A leucine at the very end of the target chain was the most distinctive residue of this site, tipping a loop that lay against the framework of a nanobody. The target was UPF0235 protein A3I40_04020 from the Parcubacteria group, or possibly one domain of it. All structures and effects on binding described here were inferred by computation, and none was measured.

Target sequence: MKISVKVRTGAREEGVEEIDDNSFLVRVKAEPIDDKANKALLRVLARYFQVTPSVIKIIHGRSSKHKLIDVPLDNGQL

Starting nanobody sequence: QVQLVESGGGLVQAEGSLRLSCLVSGDVKYVISAGWYRQAPGKQREFVARIPNYRPPEYADSVRGRFTISKDNSKKTLYLQMGSLQPEDTAVYYCRLDSSGPYWGQGTQVTVSS

Backbone model:
């Protein structure tokens, strides 16, 4: 499943908020240095979606606060 | 509006078996995990089993080796195969779906007699 993610770095609390269909706001404590923020992003998303971080792929926007991310989820299926 | 409907509960003798079903209906965009909980009279609701994404099924210690959780995506149905049932397994069994929010079924009664 491909999701749109807006990243807020330097947040007081980490978390995920769904703001629209397949669109998420993710808060991370890490500073806005791409590698640290991206690693924190993957950990926070993995916890939210209950997957391992290694299966989440940043498709576009690796250096941007607006990212397209692939998460292996069962779309519309139980 | 996501709805979960459990079925397959009933009365069974000790050492018997039952299979519970949970039919998922409505507009489910994605599934994070699906599972079963139970509540005996006078007790808190407790975890039984779940299937998280991309991970093996998880079981409470009290049911490990006796219960098997599974799903059939084509039928939008979650299952709990319960074997070697004991009177202590008597409870209302609830289906739970984690998606954009948590969803619960209304429950199905399982009664295990000696």
């Amino acid at each position: 499943m491909k999701i749109s993610v807006k990243v807020r770095t330097g947040a007081r609390e980490e978390g995920v908020e769904e703001i629209d269909d397949n669109s998420f706001l993710v808060r991370v404590k890490a500073e806005p240095i791409d590698d640290k923020a991206n690693k924190a992003l993957l950990r926070v998303l993995a916890r939210y979606f209950q997957v391992t971080p290694s299966v989440i792929k940043i498709i576009h926007g690796r250096s941007s606060k607006h990212k397209l991310i692939d998460v292996p989820l069962d779309n519309g299926q139980l | 509006q996501v709805q979960l409907v459990e079925s397959g509960g009933g009365l069974v003798q000790a050492e018997g078996s039952l299979r519970l079903s949970c039919l998922v209906s409505g507009d489910v965009k994605y599934v994070i995990s699906a599972g079963w909980y139970r509540q005996a009279p006078g007790k808190q609701r407790e975890f039984v089993a779940r299937i998280p994404n991309y991970r093996p099924p998880e079981y409470a210690d009290s049911v490990r080796g006796r219960f098997t959780i599974s799903k059939d995506n084509s039928k939008k149905t979650l299952y709990l195969q319960m074997g070697s049932l004991q009177p202590e397994d008597t409870a209302v069994y609830y289906c739970r779906l984690d998606s954009s929010g948590p969803y619960w079924g209304q429950g199905t009664q399982v009664t295990v007699s000696s």

Numbering ran sequentially along each chain, without an antibody scheme. In the starting model, the target's terminal Leu78 rested against binder Val24, Val31, Lys71 and Asn73. In CDR1, the first of the nanobody's three binding loops, Tyr30 lay among target Met1, Phe24, Phe49 and Leu73 and hydrogen-bonded to Glu18, while Ile32 met target Phe49 and Gln50. In CDR2, Asn53 touched target Leu73, and Tyr54 covered target Val51 and Val55. Each design was built on the best design so far and compared with it, and only improvements were carried forward.

## Design 1: positions 57, 100 and 102

Editing proline 57 to asparagine in CDR2, with serine 100 to proline and proline 102 to alanine in CDR3, made predicted affinity fall. Only Ser100 had reached the target, grazing its Glu18, and the variant could not be placed reliably. Every edit added or removed a proline, so altered loop shape was a plausible cause.

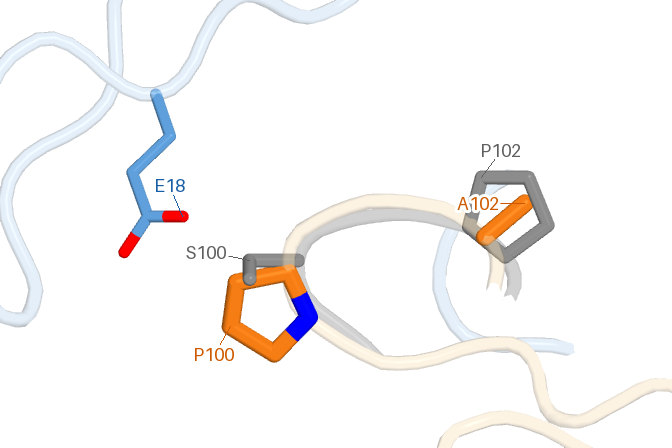
Serine 100 to proline and proline 102 to alanine, with target Glu18; old side chains are gray, new ones orange and target residues blue. Each close-up shows one of several predicted models, with close polar atoms joined by dashes; the text follows the consensus of the predictions, so the two can differ.

## Design 2: positions 30 and 100

Predicted affinity decreased with tyrosine 30 to glutamate and serine 100 to tyrosine. No dependable binding mode emerged. Glutamate would have taken an aromatic ring out of a hydrophobic patch and brought negative charge near target Glu18, although the added bulk at position 100 may also have mattered.

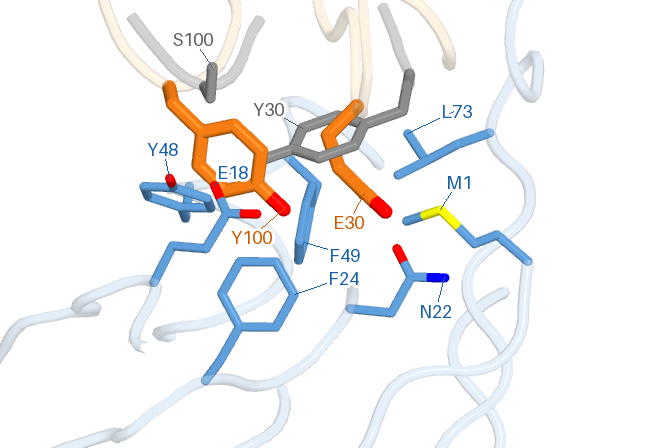
Tyrosine 30 to glutamate and serine 100 to tyrosine, overlaid on the earlier pose, with target Met1, Glu18, Phe24 and Phe49.

## Design 3: position 97

Changing leucine 97 to methionine in CDR3 left computed binding about the same. Both side chains only brushed target Leu78, so exchanging one hydrophobic residue for another probably had little to act on. Leucine stayed.

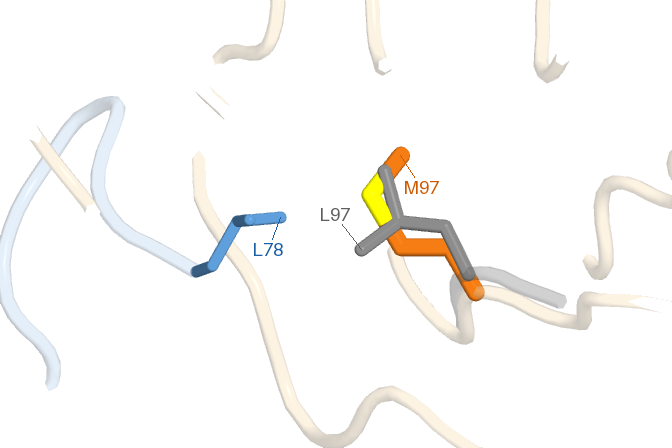
Leucine 97 to methionine, with target Leu78.

## Design 4: position 30

With tyrosine 30 to histidine as the sole edit, computed binding went down, and the model of the complex became uncertain. Histidine is aromatic and can form hydrogen bonds, but its smaller, more polar ring was probably a poorer partner for target Met1, Phe24 and Phe49.

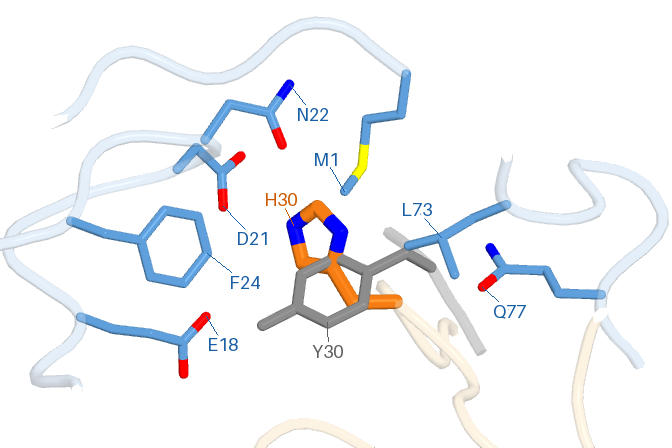
Tyrosine 30 to histidine, with target Met1, Glu18, Phe24 and Leu73.

## Design 5: position 54

Editing tyrosine 54 to valine in CDR2 made predicted affinity rise. Valine kept the contact with target Val51 and exchanged Val55 for Leu73. Elsewhere, binder Ser33 gained a hydrogen bond to target Gln50 and binder Lys76 reached target Leu78, while Tyr30 lost its packing against target Phe49. A compact side chain may have let the loops settle differently on this nonpolar surface. This became the best design so far.

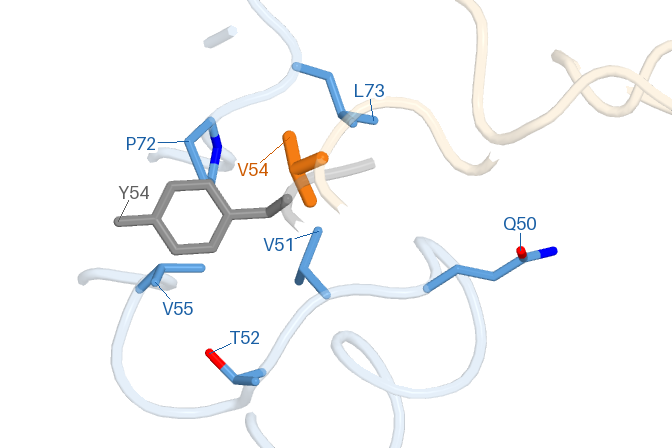
Tyrosine 54 to valine, with target Val51, Val55 and Leu73.

## Design 6: position 30

Predicted affinity was essentially unchanged by tyrosine 30 to phenylalanine. Removing the hydroxyl ended the hydrogen bond to target Glu18, but the ring kept Met1 and picked up Phe24 and Phe49. Binder Asn73 also gained hydrogen bonds to the target's tail, while Val54 and Lys76 lost some packing. The hydroxyl therefore seemed dispensable when the ring remained. With no net gain, tyrosine was retained.

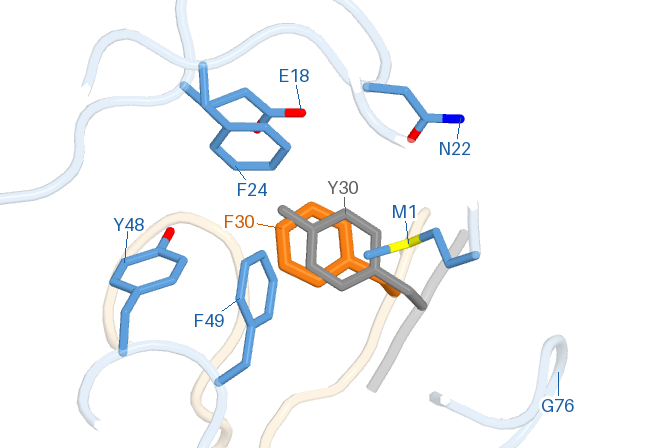
Tyrosine 30 to phenylalanine, with target Met1, Glu18, Phe24 and Phe49.

## Design 7: positions 30, 31 and 33

Tyrosine 30 to leucine, valine 31 to tyrosine and serine 33 to glutamate were combined in CDR1, and predicted affinity fell sharply. Tyr30 had engaged target Met1 and Glu18, Val31 had lain against target Gly76, and Ser33 had bonded to target Gln50. The variant had no trustworthy placement. Reshaping these neighbors together probably spoiled the loop's fit, but no single edit could be blamed.

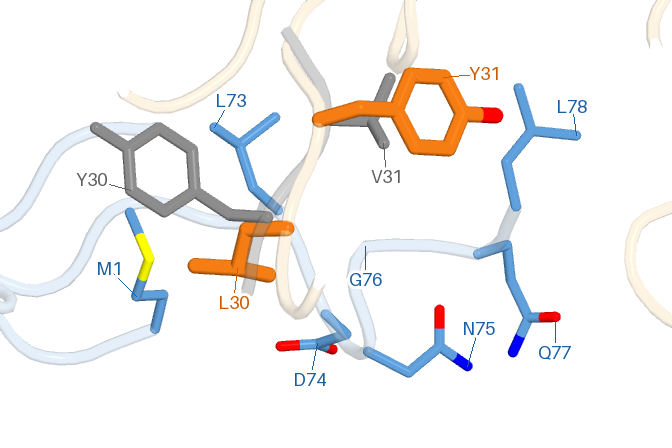
Tyrosine 30 to leucine and valine 31 to tyrosine, overlaid on the earlier pose, with target Met1 and Leu73 through Leu78.

## Design 8: positions 30 and 55

Computed binding went down steeply with tyrosine 30 to glutamate and arginine 55 to lysine, and the binder's position was left in doubt. Arg55 in CDR2 had only skimmed target Gln50, Val51 and Thr52, and lysine preserved its charge. Suspicion thus rested mainly on replacing the ring with an acid beside target Glu18, though that edit was not isolated.

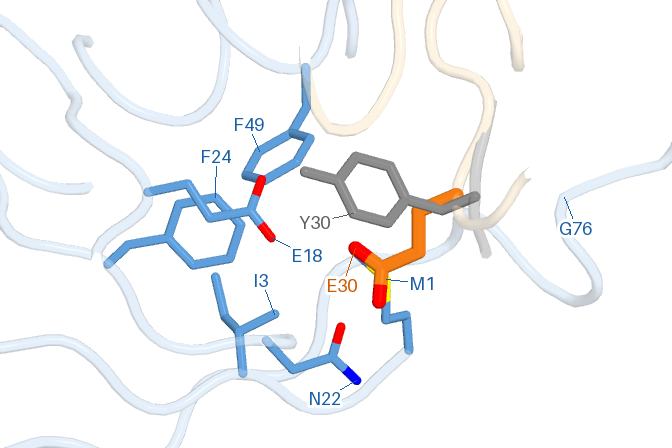
Tyrosine 30 to glutamate, overlaid on the earlier pose, with target Met1, Glu18, Phe24 and Phe49.

## Design 9: positions 33, 34 and 53

After serine 33 to aspartate, alanine 34 to methionine and asparagine 53 to threonine, predicted affinity decreased. Asp33 lost serine's hydrogen bond to target Gln50, which bonded to binder Arg50 instead. Met34 packed against target Leu78 as binder Lys71 lost that contact, and Thr53 still touched target Leu73. The new contacts apparently did not repay those lost, but the responsible edit was unclear.

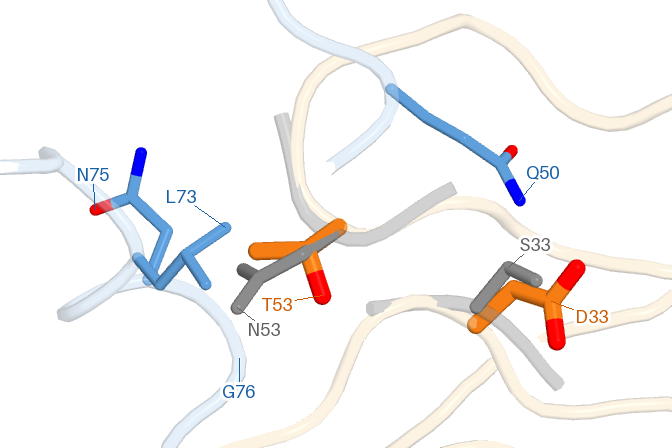
Asparagine 53 to threonine and serine 33 to aspartate, with target Gln50 and Leu73.

## Design 10: positions 54 and 100

Valine 54 to tyrosine, paired with serine 100 to proline, brought a large fall in predicted affinity. Val54 had sat against target Val51 and Leu73, and Ser100 had lightly touched target Glu18 and Tyr48; the variant yielded no convincing complex. Tyrosine had already fared worse than valine, yet the starting design had docked with it, so Pro100 probably added a penalty by constraining CDR3.

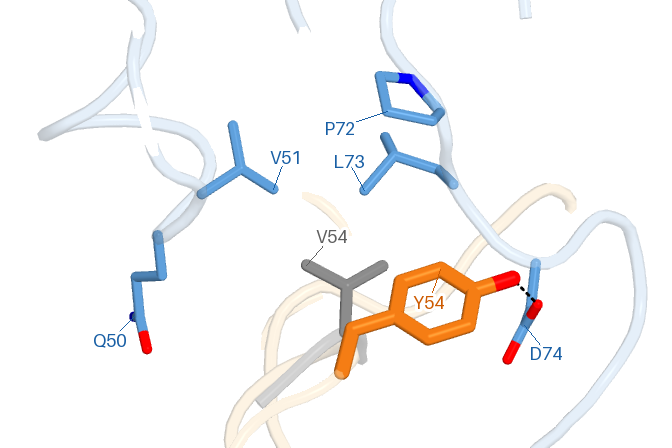
Valine 54 to tyrosine, with target Val51, Pro72 and Leu73.

## Design 11: position 32

The single edit isoleucine 32 to leucine made predicted affinity decrease greatly. Ile32 had nestled against target Tyr48, Phe49 and Gln50 at the end of a helix, whereas the leucine variant could not be positioned with confidence. The two residues are isomers, which suggested that this spot needed isoleucine's shape, branched close to the backbone, as well as its hydrophobicity.

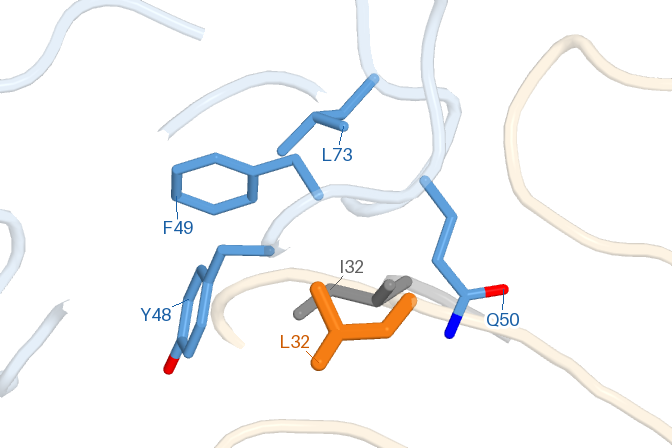
Isoleucine 32 to leucine, with target Tyr48, Phe49 and Gln50.

## Design 12: positions 53 and 55

Computed binding went up with asparagine 53 to proline and arginine 55 to lysine. Pro53 kept the contact with target Leu73, added Gln50 and Val51, and formed main-chain hydrogen bonds with Asp74 and Asn75. Position 55, previously marginal, bonded through its backbone to target Asn75, and binder Tyr30 gained a hydrogen bond to target Tyr48. Proline may have held CDR2 in a shape suited to the target's tail, although the edits were not separated. Both entered the best design so far.

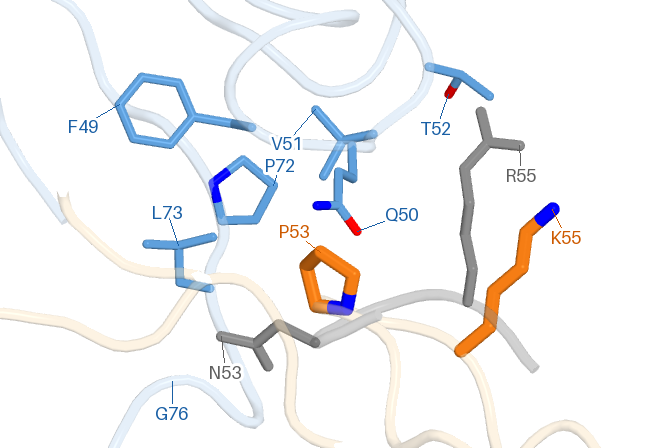
Asparagine 53 to proline and arginine 55 to lysine, with target Gln50, Val51, Thr52 and Leu73.

## Design 13: positions 30, 31 and 32

Tyrosine 30 to arginine, valine 31 to threonine and isoleucine 32 to tyrosine together sent computed binding far down. The original residues had spanned the target's Met1 and Phe24 patch, its tail and its helix end. No reliable arrangement replaced those contacts. Added charge, polarity and bulk could each have disturbed this largely nonpolar packing.

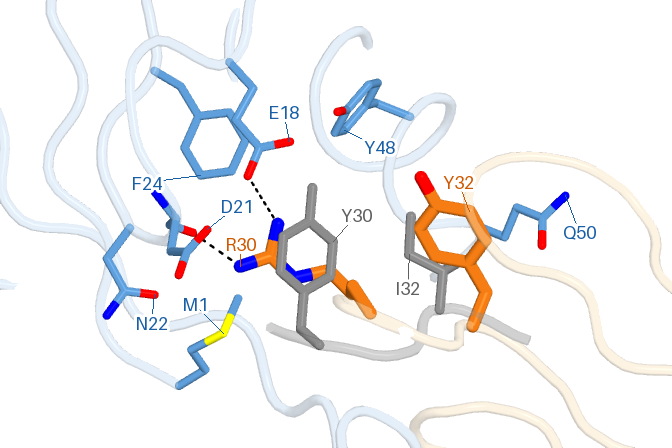
Tyrosine 30 to arginine and isoleucine 32 to tyrosine, with target Met1, Glu18, Phe24, Tyr48 and Gln50.

## Design 14: positions 50, 54 and 55

With arginine 50 to lysine, valine 54 to threonine and lysine 55 to glycine, all in CDR2, predicted affinity increased. Lys50 gave up arginine's hydrogen bond to target Gln50. Thr54 kept valine's contact with target Pro72 and added Asp74, perhaps because a polar residue of similar shape suited that acidic neighbor. Gly55 preserved the backbone bond to target Asn75 without any side chain. In the framework, Lys71 and Asn73 gained hydrogen bonds to the backbone of the target's tail, while binder Val24 and Val31 let go of target Leu78. The edits were carried forward together, their separate contributions unknown.

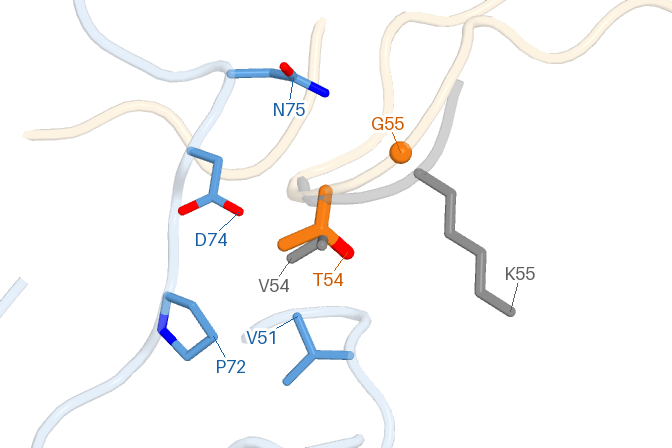
Valine 54 to threonine and lysine 55 to glycine, with target Pro72, Asp74 and Asn75.

## Design 15: position 30

Predicted affinity fell steeply on editing tyrosine 30 to serine. Serine touched only target Met1, losing the packing against Glu18, Phe24 and Phe49 and the hydrogen bonds to Glu18 and Tyr48. Binder Val31 and Asn73 also lost contacts with the target's tail. Set beside the tolerated phenylalanine, this pointed to the large ring as tyrosine's main contribution.

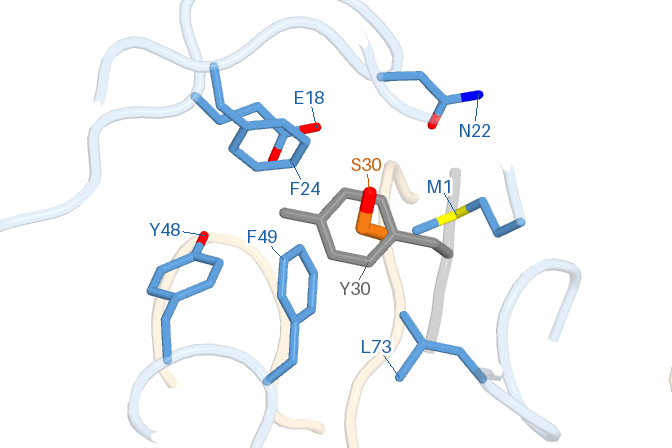
Tyrosine 30 to serine, with target Met1, Glu18, Phe24, Tyr48 and Phe49.

## Design 16: position 31

Changing valine 31 to isoleucine caused a large decrease in predicted affinity. Val31 had fitted against target Gly76 and Gln77, and the variant had no well-defined binding mode. There may have been no room for an extra carbon so close to the tail, though the contacts alone did not explain so large an effect.

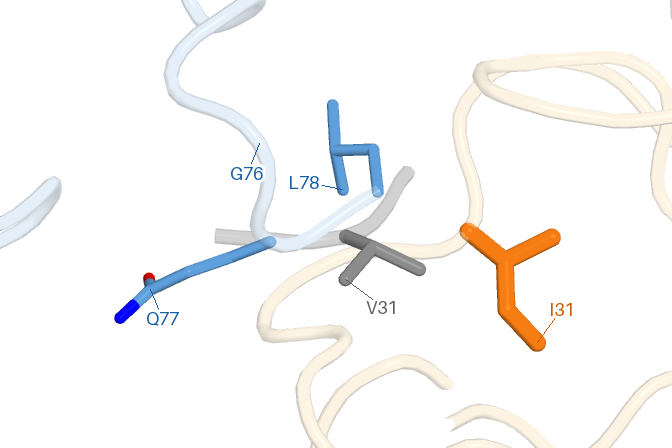
Valine 31 to isoleucine, with target Gly76, Gln77 and Leu78.

## Design 17: position 53

Computed binding went down sharply with proline 53 to phenylalanine. The new ring lay against target Leu73, Asp74, Gln77 and Leu78, but proline's packing with Gln50 and Val51 and its main-chain bonds with Asp74 and Asn75 vanished. Binder Tyr30 also lost its bond to target Tyr48. Hydrophobic bulk seemed a poor substitute for a matching backbone.

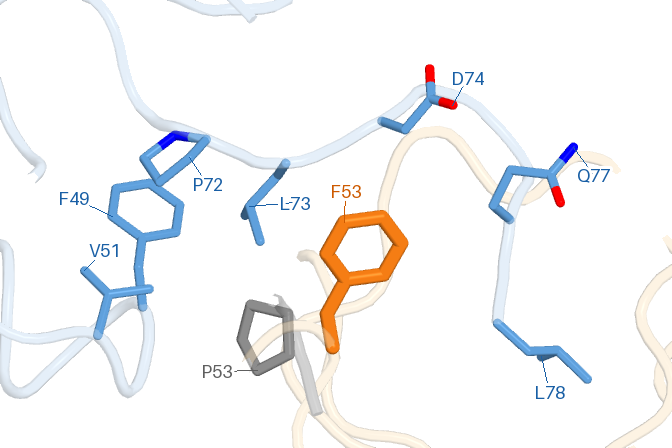
Proline 53 to phenylalanine, with target Val51, Leu73, Asp74, Gln77 and Leu78.

## Design 18: positions 32, 50 and 53

Isoleucine 32 to valine, lysine 50 to tyrosine and proline 53 to glutamine made predicted affinity fall greatly, leaving no credible model of the complex. Lys50 had hardly reached target Gln50, so the likelier causes were shortening Ile32 at the target's helix end and loosening the backbone at Pro53. The combination left that unproven, and it was not kept.

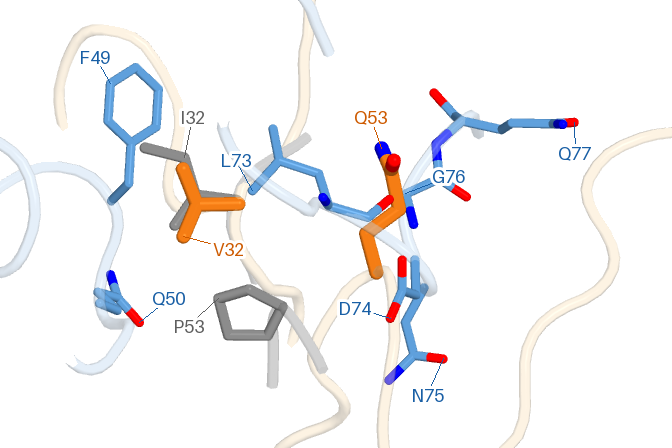
Proline 53 to glutamine and isoleucine 32 to valine, overlaid on the earlier pose, with target Phe49, Gln50, Asp74 and Asn75.

## What the predictions favored

Design 14 was the best overall, with predicted affinity far above that of the start and a confidently modelled interface. Its net edits all lay in CDR2: arginine 50 to lysine, asparagine 53 to proline, tyrosine 54 to threonine and arginine 55 to glycine.

Final sequence: QVQLVESGGGLVQAEGSLRLSCLVSGDVKYVISAGWYRQAPGKQREFVAKIPPTGPPEYADSVRGRFTISKDNSKKTLYLQMGSLQPEDTAVYYCRLDSSGPYWGQGTQVTVSS

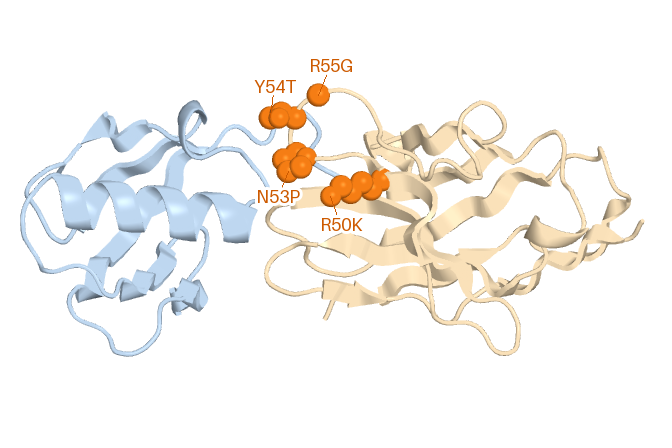
The whole final complex, with the target pale blue, the binder pale orange and side chains that differ from the start as orange spheres.

In CDR1, the predictions favored a large, mostly nonpolar aromatic ring at position 30, tyrosine or phenylalanine, against target Met1, Phe24 and Phe49. They also favored valine at 31 beside the target's tail and isoleucine at 32 against its helix end. Serine at 33 supplied a hydrogen bond to target Gln50, although it was never edited alone.

In CDR2, they favored proline at 53, a compact branched residue such as valine or threonine at 54, and a backbone able to bond with target Asp74 and Asn75; glycine sufficed at 55. Binder Lys71, Asn73 and Lys76, never edited, held the target's terminal Leu78 in the model.

The predictions argued against small, charged or more polar residues at 30, even conservative replacements at 31 and 32, and bulky aromatic rings at 53 or 54. Less certainly, because it was only tried alongside other edits, they also disfavored proline at 100.